Engineer: The site we want to cover on the DUF1922 domain-containing protein from Archaea is awkward. It is built from helices, and greasy residues such as leucine, isoleucine and valine sit among many lysines, glutamates and small polar residues. A binder has to bury the greasy parts without stranding its own polar groups. We have a 66-residue minibinder with two helices facing the site.
Target sequence: MPDSNEDKLIVALVVCSRCGNAFMIKKGQKSSDNLVCDNCIRLEQRKRQLTDSVKESQKEIESSIKGYKNSLRGAKSQQIKQIYFDKIKKTSTTLNKSVELLKKIEETNEEKYIEEYKKLFEEMKKEYADK
Starting binder sequence: QEEESIEESLEELRQSISSMGKQAEEDGDEMAKNAKGGNSELGSPFAYLVQLWKKLFKELLEIVKD

In silico complex, binder last:
Amino acid sequence: MPDSNEDKLIVALVVCSRCGNAFMIKKGQKSSDNLVCDNCIRLEQRKRQLTDSVKESQKEIESSIKGYKNSLRGAKSQQIKQIYFDKIKKTSTTLNKSVELLKKIEETNEEKYIEEYKKLFEEMKKEYADK
Amino acid sequence: QEEESIEESLEELRQSISSMGKQAEEDGDEMAKNAKGGNSELGSPFAYLVQLWKKLFKELLEIVKD
């Protein structure tokens, strides 16, 4: 019988089911069906944090957009209407950048795109608060 | 002249929002494809966000179409 206490000192090189990178595990753990490296686990947690943050702000974002509609209905001059058209344009541009960053995060799994998304979302939240 | 500048800006905004909405739909489809490629358990969180952005693009477009 092999030394059972030594099995946890014996490591195996396995391939991450998500990214394909090799990483080491204790031999007793490799029977798991969903071997995922620590980096991929951490990135999944970061992606879930991003989603939860946006969900928390969803009502505020929707309320701000409805506010643009109401302000345009009440606008008495074209100069005031242009202010809200500019706000709509800025919001649309920011949403487009957000979609592009989400796509890059999914395609690359690189943390730098997650950080860029967090920065962009914080800027959006400031705009809603400064309303 | 000022009224023409506003109308040109509005038409550009309509085109920009329409284009970005189409892009968001295509990006959402591509993300679903990538999820099938072996990361489906980890890719689903962003599907919600893309659908939300698509909804917001539609709302913004409706505001400026009027």

Analyst: One caution covers everything below: the structures are models, and each verdict on binding is a prediction from a modelled interface, not a laboratory measurement.

Engineer: The first trial makes two replacements in helix 2, p.Phe46Ile and p.Ile63Glu. In the parent sequence, Phe46 packs against the target's Lys47, Leu50, Leu102, Ile105 and Glu106, and Ile63 rests on the target's Ile65 and Lys69. Are they predicted to strengthen or weaken the complex?

Analyst: To weaken it, plainly, so the parent sequence stays. The model doesn't settle on a reliable bound arrangement, so no new contacts can be read. One possible reason is that Glu63 puts a charge where a greasy side chain had met Ile65, but the trial cannot separate the two replacements.

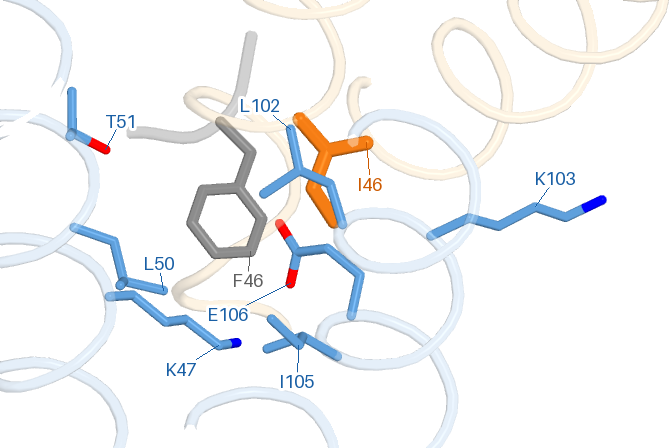
Close-up of p.Phe46Ile laid onto the earlier design's pose, with the old side chain in gray, the new one in orange and the target's Lys47, Leu50, Thr51, Leu102, Lys103, Ile105 and Glu106 in blue. The close-ups each come from a single predicted structure, whose polar contacts are dashed; the description keeps to bonds found in a majority of the models.

Engineer: Next, p.Phe46Leu with p.Trp53Ile, also in helix 2. Phe46 has the contacts you just heard, and Trp53 packs on the target's Val54, Ile61, Leu95, Ser98 and Val99. I've been asked to check whether this version is predicted to be a better binder than the parent sequence.

Analyst: Yes, it is the better binder by prediction, and it becomes the new parent sequence. Leu46 keeps Lys47, Leu102, Ile105 and Glu106 but gives up Leu50. Ile53 keeps Leu95, Ser98 and Val99, while the binder's Leu56 picks up Ile61. Perhaps two compact greasy side chains fit here with less crowding than two large aromatic ones. The credit is shared.

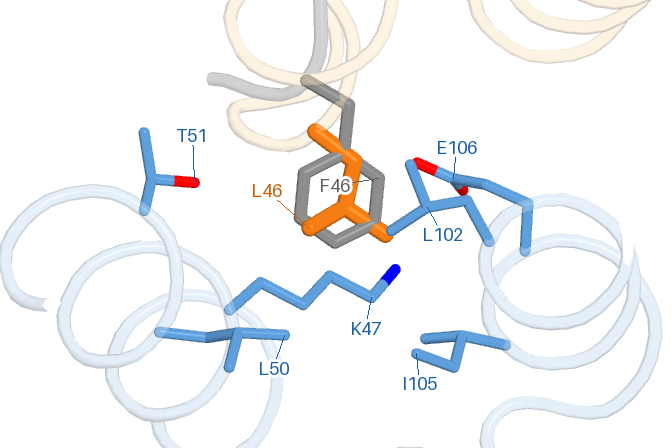
Close-up of p.Phe46Leu with the target's Lys47, Leu50, Thr51, Leu102, Ile105 and Glu106.

Engineer: Now four together: p.Leu13Phe in helix 1, p.Tyr48Trp and p.Leu52Val in helix 2, and p.Asp66Thr in the tail. Leu13 packs on the target's Phe85, Ile88 and Lys89. Tyr48 packs on Thr51 and Lys55 and hydrogen-bonds to Gln58, which Leu52 also touches. Asp66 only grazes Lys69 and Arg73. Is the set likely to be harmful to binding?

Analyst: Yes, very harmful according to the prediction, and the parent sequence is kept. No dependable pose emerges, so the new contacts are unknown. The added bulk of Phe13 and Trp48 may be hard to seat, though the trial can't say which replacement matters.

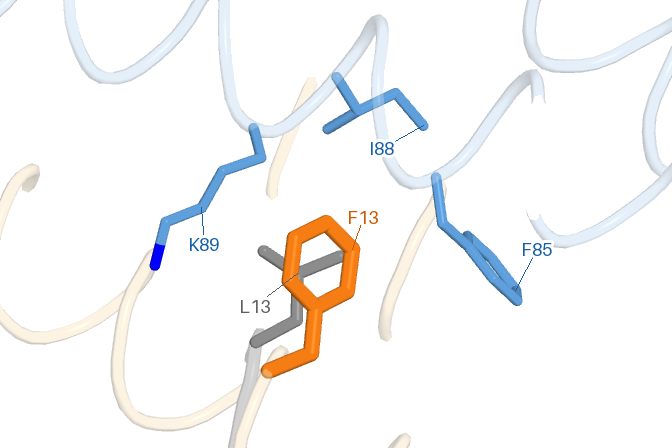
Close-up of p.Leu13Phe with the target's Phe85, Ile88 and Lys89.

Engineer: Another four: p.Leu10Tyr and p.Leu13Ile in helix 1, p.Leu46Ser and p.Ile63Phe in helix 2. Leu10 packs on the target's Phe85, and Leu13 on Phe85, Ile88 and Lys89. Leu46 covers Lys47, Leu102, Ile105 and Glu106, and Ile63 covers Ile65 and Lys69. Is the binder predicted to be improved?

Analyst: It appears not; predicted binding worsens by a large margin, and the parent sequence stands. Again the model offers no trustworthy placement. A likely contributor is Ser46, too small and too polar to replace leucine beside Leu102 and Ile105, but four changes arrived at once.

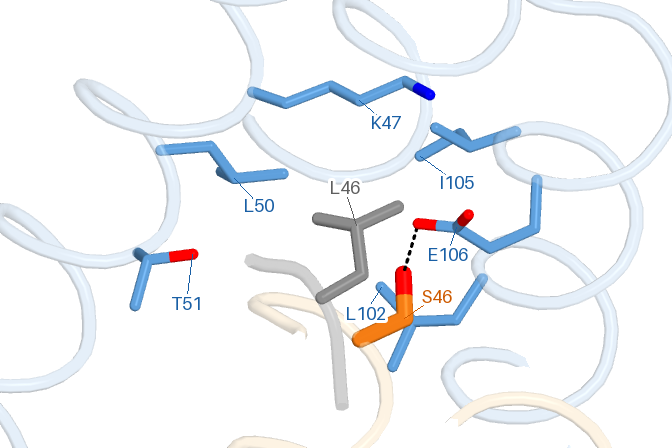
Close-up of p.Leu46Ser with the target's Lys47, Leu50, Thr51, Leu102, Ile105 and Glu106.

Engineer: Then p.Leu42Gln in the loop between the helices and p.Phe57Tyr in helix 2. Leu42 is only marginally near the target's Arg18, while Phe57 packs on Ser92, Leu95 and Asn96. Which direction does the predicted affinity move?

Analyst: Downward, plainly, so neither replacement is carried forward. Tyr57 still packs on Ser92 and Leu95, and its side chain now hydrogen-bonds to the backbone of Ser92 and Asn96. Gln42 has no steady contact. Placing a hydroxyl in a largely greasy contact may cost more than those bonds return, though Gln42 could also share the blame.

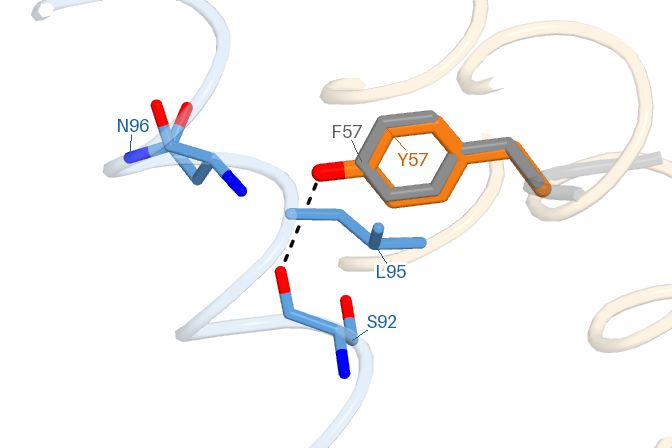
Close-up of p.Phe57Tyr with the target's Ser92, Leu95 and Asn96.

Engineer: The following trial combines p.Leu10Val and p.Leu13Phe in helix 1 with p.Ser40Thr and p.Glu41His in the loop. Leu10 and Leu13 meet the target's Phe85, and Leu13 also reaches Ile88 and Lys89. Ser40 touches nothing steadily, and Glu41 is just within reach of Asn34. Better, worse or a tie, by prediction?

Analyst: Worse, by a wide margin, and the parent sequence remains. None of the four new residues holds a steady contact with the target, so the greasy cover over Phe85 from positions 10 and 13 is gone. A changed shape at those two positions is a plausible cause, but not an isolated one.

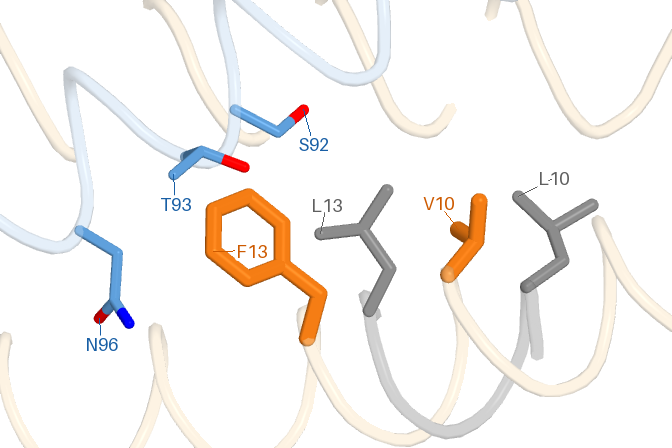
Close-up of p.Leu13Phe and p.Leu10Val, with the old binder laid onto the new pose and the target's Ser92, Thr93 and Asn96.

Engineer: Here is a single replacement, p.Tyr48Phe in helix 2. Tyr48 packs on the target's Thr51 and Lys55 and hydrogen-bonds to Gln58. Does losing the hydroxyl strengthen or weaken the predicted complex?

Analyst: It does neither; the prediction is about level, and the parent sequence keeps Tyr48. Phe48 still packs on Thr51 and Lys55 but has no bond to Gln58. That hydrogen bond seems to contribute little in the model.

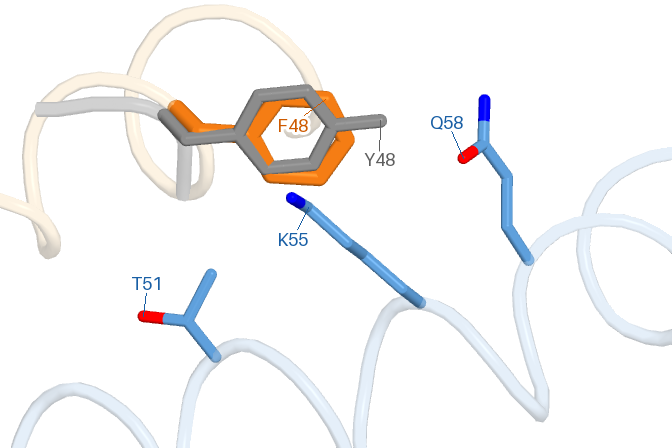
Close-up of p.Tyr48Phe with the target's Thr51, Lys55 and Gln58.

Engineer: Next come p.Glu30Leu in helix 1 and p.Leu60Val in helix 2. Glu30 sits at the margin of the target's Lys103, whereas Leu60 packs on Ile65, Ile88 and Ser92. Is this version expected to be a better binder than the parent sequence?

Analyst: No, it's predicted to be a much poorer binder, and it is set aside. The model gives no reliable pose. Valine is shorter than leucine and may leave the space between Ile65 and Ile88 underfilled; Glu30Leu, which removes a negative charge near a lysine, can't be excluded.

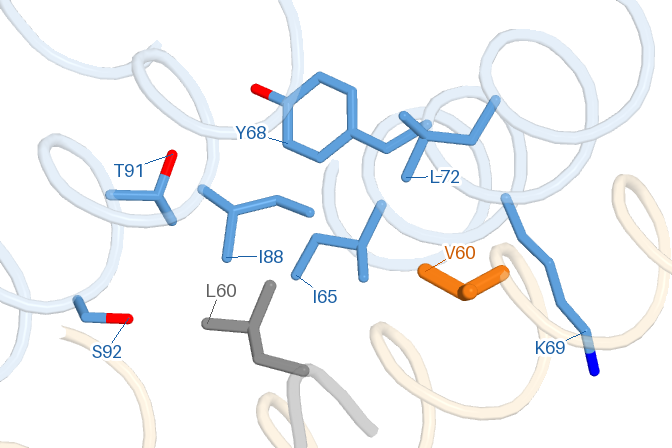
Close-up of p.Leu60Val laid onto the earlier design's pose, with the target's Ile65, Tyr68, Lys69, Leu72, Ile88, Thr91 and Ser92.

Engineer: One replacement in helix 1: p.Ser16Tyr. Ser16 has no steady contact with the target. Is the change likely to be harmful to binding?

Analyst: No, likely beneficial by prediction, and Tyr16 enters the parent sequence. It packs on the target's Lys89 and Ser92 and hydrogen-bonds to Thr93. Elsewhere, the binder's Ser9 gains Phe85, Glu30 gains Lys103, and Met20's backbone bonds to Asn96. The simplest inference is that a large side chain with a polar end uses a surface that serine was too small to reach.

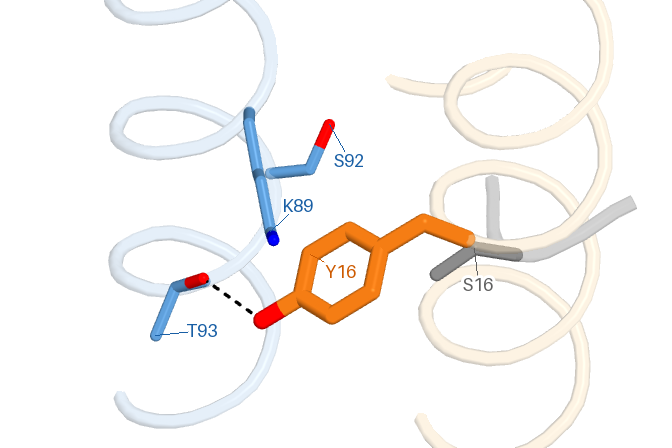
Close-up of p.Ser16Tyr with the target's Lys89, Ser92 and Thr93.

Engineer: Another single one in helix 1, p.Ser9Thr. Ser9 now packs on the target's Phe85. Is the binder predicted to be improved by that extra methyl group?

Analyst: It appears not; predicted binding drops sharply, so Ser9 is retained. Thr9 still packs on Phe85, but contacts fade elsewhere: Met20's backbone bond to Asn96, Glu30 on Lys103, and Pro45 on Glu44. The added bulk may disturb the fit, yet these contacts don't really explain so large a fall.

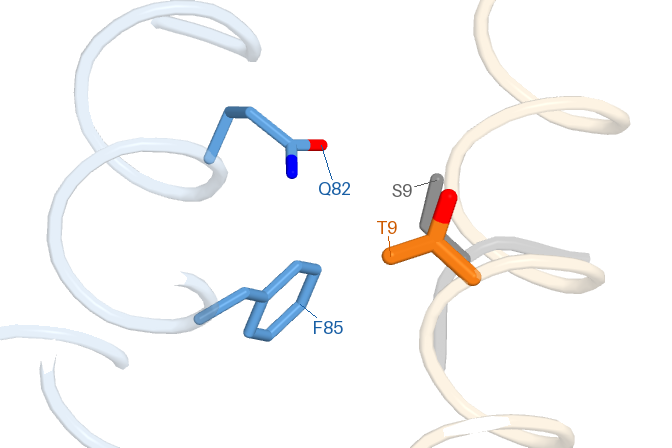
Close-up of p.Ser9Thr with the target's Gln82 and Phe85.

Engineer: Now p.Met20Asn and p.Asp27Phe in helix 1, with p.Leu49Ile and p.Ile63Ala in helix 2. Met20 packs on the target's Asn96 and bonds to it through its backbone. Asp27 has a salt bridge with Lys103. Leu49 packs on Thr51, Val54, Leu102 and Tyr117, and Ile63 on Ile65, Tyr68 and Lys69. Which way does the predicted affinity go?

Analyst: Upward, plainly, and all four join the parent sequence. Asn20 hydrogen-bonds to Ser92 and still packs on Asn96. Phe27 trades the salt bridge for packing on Val99, Leu102, Lys103 and Glu106. Ile49 gains Leu50 but loses Tyr117, and Ala63 keeps only Lys69. The greasy cover from Phe27 may help, but the gain belongs to the group.

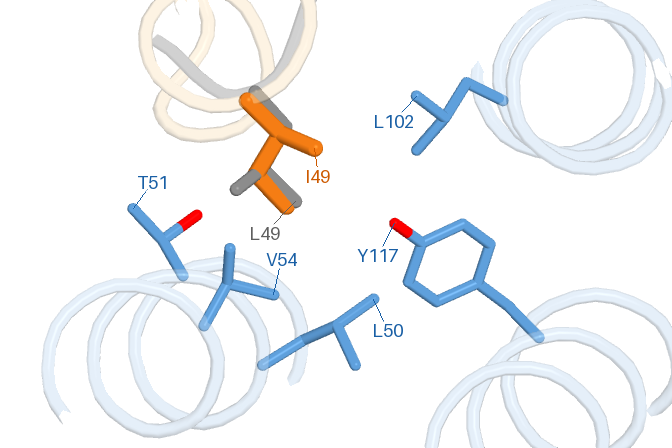
Close-up of p.Leu49Ile with the target's Leu50, Thr51, Val54, Leu102 and Tyr117.

Engineer: From that parent: p.Phe27Glu in helix 1, p.Ser44Asn in the loop, and p.Ile49Val and p.Ile53Asp in helix 2. Phe27 and Ile49 have the contacts you just described. Ser44 hydrogen-bonds to the target's Glu106, and Ile53 packs on Leu95 and Val99. Better, worse or a tie?

Analyst: Worse, and heavily so, in the prediction; the parent sequence is unchanged. No dependable arrangement is found. Asp53 would set a negative charge against Leu95 and Val99, a poor match in general chemistry, though the four replacements can't be told apart.

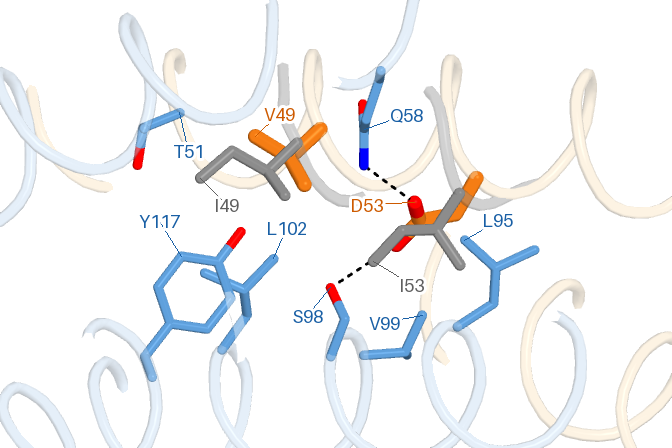
Close-up of p.Ile49Val and p.Ile53Asp with the target's Thr51, Gln58, Leu95, Ser98, Val99, Leu102 and Tyr117.

Engineer: The next trial has p.Leu13Tyr in helix 1 and p.Leu56Val, p.Ala63Gln and p.Val64Trp in helix 2. Leu13 packs on the target's Phe85 and Lys89, Leu56 on Ile61, Ile65 and Leu95, Ala63 on Lys69, and Val64 on Phe85 and Ile88. Do they strengthen or weaken the predicted complex?

Analyst: They weaken it greatly, so none is adopted. The model can't place the binder with confidence. Several side chains change size at once in a closely packed region, which may upset the fit; no single one can be blamed.

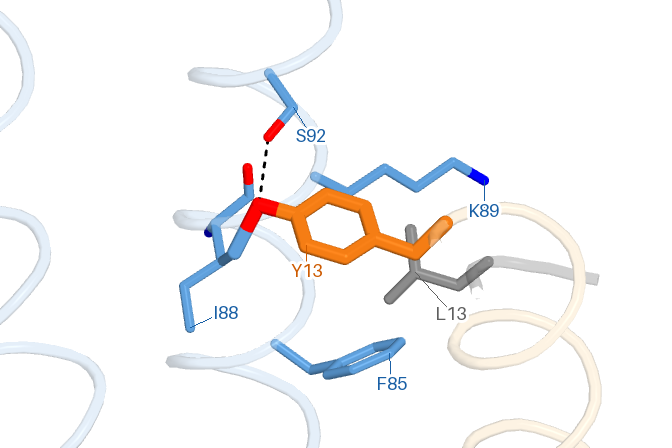
Close-up of p.Leu13Tyr with the target's Phe85, Ile88, Lys89 and Ser92.

Engineer: Two replacements away from the helices' contact faces: p.Leu42Phe in the loop and p.Asp66Gln in the tail. Neither old residue holds a steady contact. Is this version predicted to be the better binder?

Analyst: No, they're about on par by prediction, and the parent sequence is kept. Phe42 and Gln66 make no steady contact either, which probably explains the indifference.

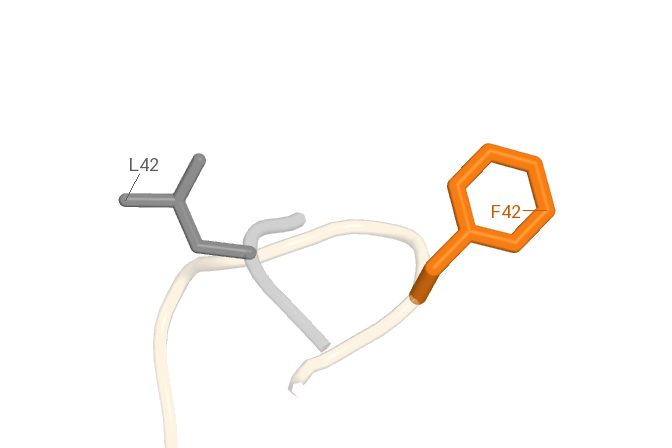
Close-up of p.Leu42Phe, with the old binder laid onto the new pose and no target residue close enough to be drawn.

Engineer: And p.Glu41Asp alone, in the same loop? Glu41 has no steady contact with the target. Is shortening it likely to be harmful?

Analyst: No, likely neutral in the prediction, and Glu41 stays. Asp41 makes no steady contact. Tyr16 loses its packing on Thr93 and Val64 its packing on Phe85, without a visible penalty. The charge is kept at a position that does not engage the target.

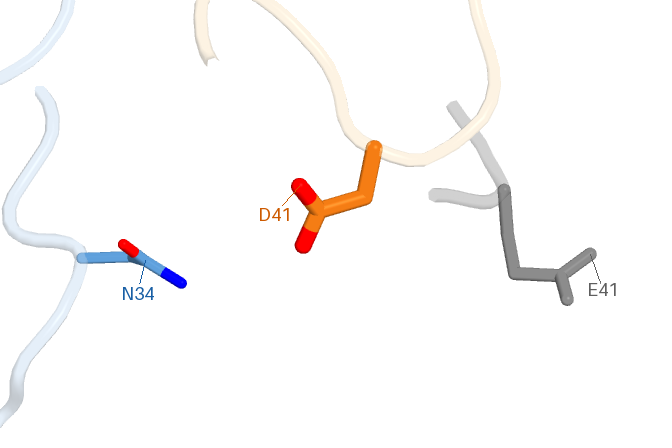
Close-up of p.Glu41Asp, with the old binder laid onto the new pose and the target's Asn34.

Engineer: Consider p.Leu52Gly and p.Glu62Asp, both in helix 2. Leu52 packs on the target's Gln58, and Glu62 forms a salt bridge with Lys69. Does the pair improve the binder, by prediction?

Analyst: It appears not; nothing much changes, and the parent sequence holds. Gly52 is barely in touch with Gln58, while Asp62 preserves the salt bridge. Tyr48 loses its contacts, but Ile49's backbone bonds to Gln58 and Leu56 packs there. Those gains may offset the losses.

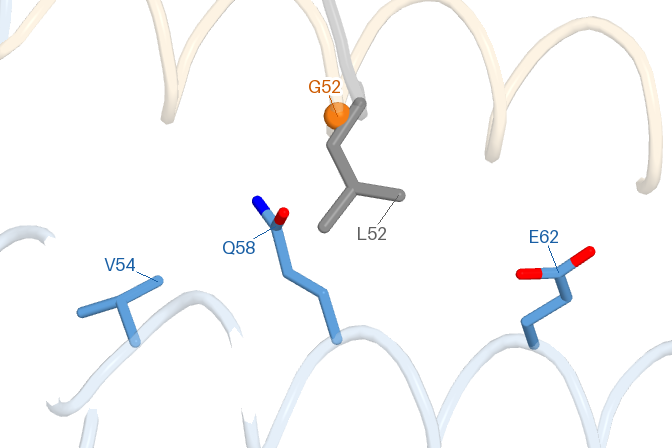
Close-up of p.Leu52Gly with the target's Val54, Gln58 and Glu62.

Engineer: Four more: p.Asn20Thr and p.Phe27Tyr in helix 1, p.Tyr48Leu and p.Ile49Met in helix 2. Asn20 bonds to the target's Ser92 and packs on Asn96. Phe27 covers Val99, Leu102, Lys103 and Glu106. Tyr48 meets Thr51, Lys55 and Gln58, and Ile49 meets Leu50, Thr51, Val54 and Leu102. Which direction does predicted affinity take?

Analyst: Downward, and a long way, so the parent sequence stays. Thr20 loses the bond to Ser92. Tyr27's side chain bonds to the backbone of Leu102 and Lys103 but no longer packs on Val99 or Glu106. Leu48 keeps only Thr51, and Met49 swaps Val54 for Tyr117. Ser44 also loses its bond to Glu106. The lost contacts together may explain the fall, but not which replacement drives it.

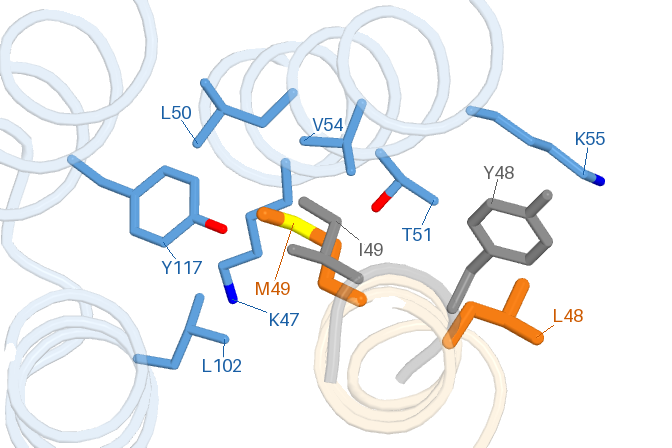
Close-up of p.Ile49Met and p.Tyr48Leu with the target's Lys47, Leu50, Thr51, Val54, Lys55, Leu102 and Tyr117.

Engineer: Back to the loop, with p.Glu41Asp and p.Leu42Phe together. Neither original residue holds a steady contact. Better, worse or a tie?

Analyst: A tie, as predicted, with no change to the parent sequence. Neither new side chain contacts the target steadily, though Val64 loses Phe85. The loop probably lies too far from the site for these changes to matter.

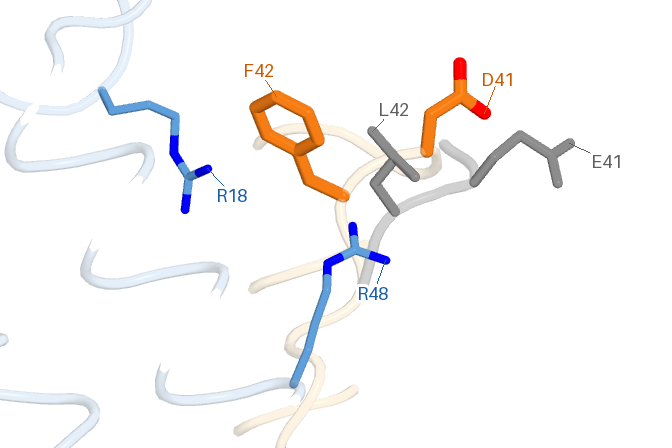
Close-up of p.Leu42Phe and p.Glu41Asp with the target's Arg18 and Arg48.

Engineer: Then p.Tyr48Ser alone in helix 2. Tyr48 packs on the target's Thr51 and Lys55 and bonds to Gln58. Does the small side chain strengthen or weaken the predicted complex?

Analyst: Neither; it comes out about level, and Tyr48 remains. Ser48 has only faint contact with Thr51 and Lys55. Since so much contact is lost at no clear cost, this position appears to carry little of the predicted binding.

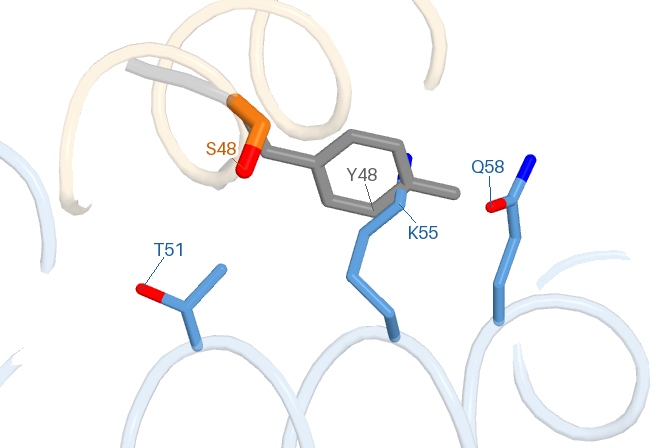
Close-up of p.Tyr48Ser with the target's Thr51, Lys55 and Gln58.

Engineer: Which design stands best overall, and how does it differ from the start?

Analyst: The one that gained Asn20, Phe27, Ile49 and Ala63, on top of Leu46, Ile53 and Tyr16. It is predicted to bind far better than the starting design, though whether it binds in reality is unknown.
Final binder sequence: QEEESIEESLEELRQYISSNGKQAEEFGDEMAKNAKGGNSELGSPLAYIVQLIKKLFKELLEAVKD

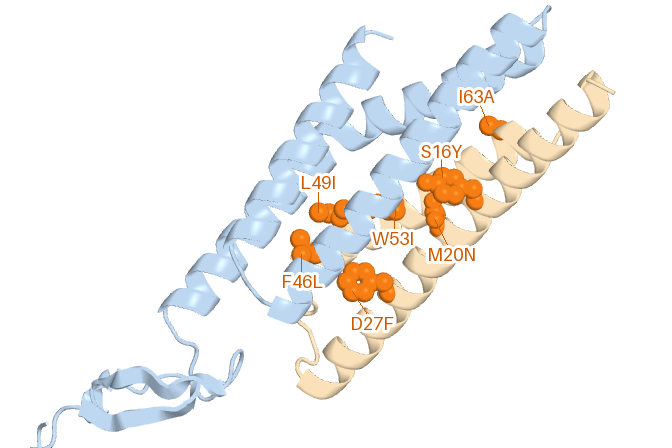
The whole final complex, with the target in pale blue, the binder in pale orange and the side chains that differ from the start as orange spheres.

Engineer: So what does this target want from a binder?

Analyst: The predictions favor a greasy, closely fitted core. In helix 2, that means leucine at 46, 56 and 60, isoleucine at 49 and 53, and phenylalanine at 57, set against target residues such as Leu95, Leu102 and Ile105. In helix 1, leucines at 10 and 13 cover Phe85. Every trial that altered either one is predicted to be far worse, but always in company, so the evidence is suggestive.

The clearest single gain is Tyr16, whose ring and hydroxyl suit Lys89, Ser92 and Thr93. Phe27 and Asn20 look favorable beside Val99, Leu102 and Ser92, but their support comes from grouped replacements. Ser9 is best left alone, even though its contacts don't say why.

Charge appears useful at the rim, where Lys55 pairs with the target's Glu62, and Glu62 of the binder pairs with the target's Lys69. What to avoid is charge or small polar groups in the core, as with Asp53 or Ser46, and careless changes of size there; both warnings rest on grouped trials. Position 48 tolerates phenylalanine or serine, and loop positions 41 and 42 tolerate aspartate and phenylalanine, so the predictions offer little reason to look for gains from those changes.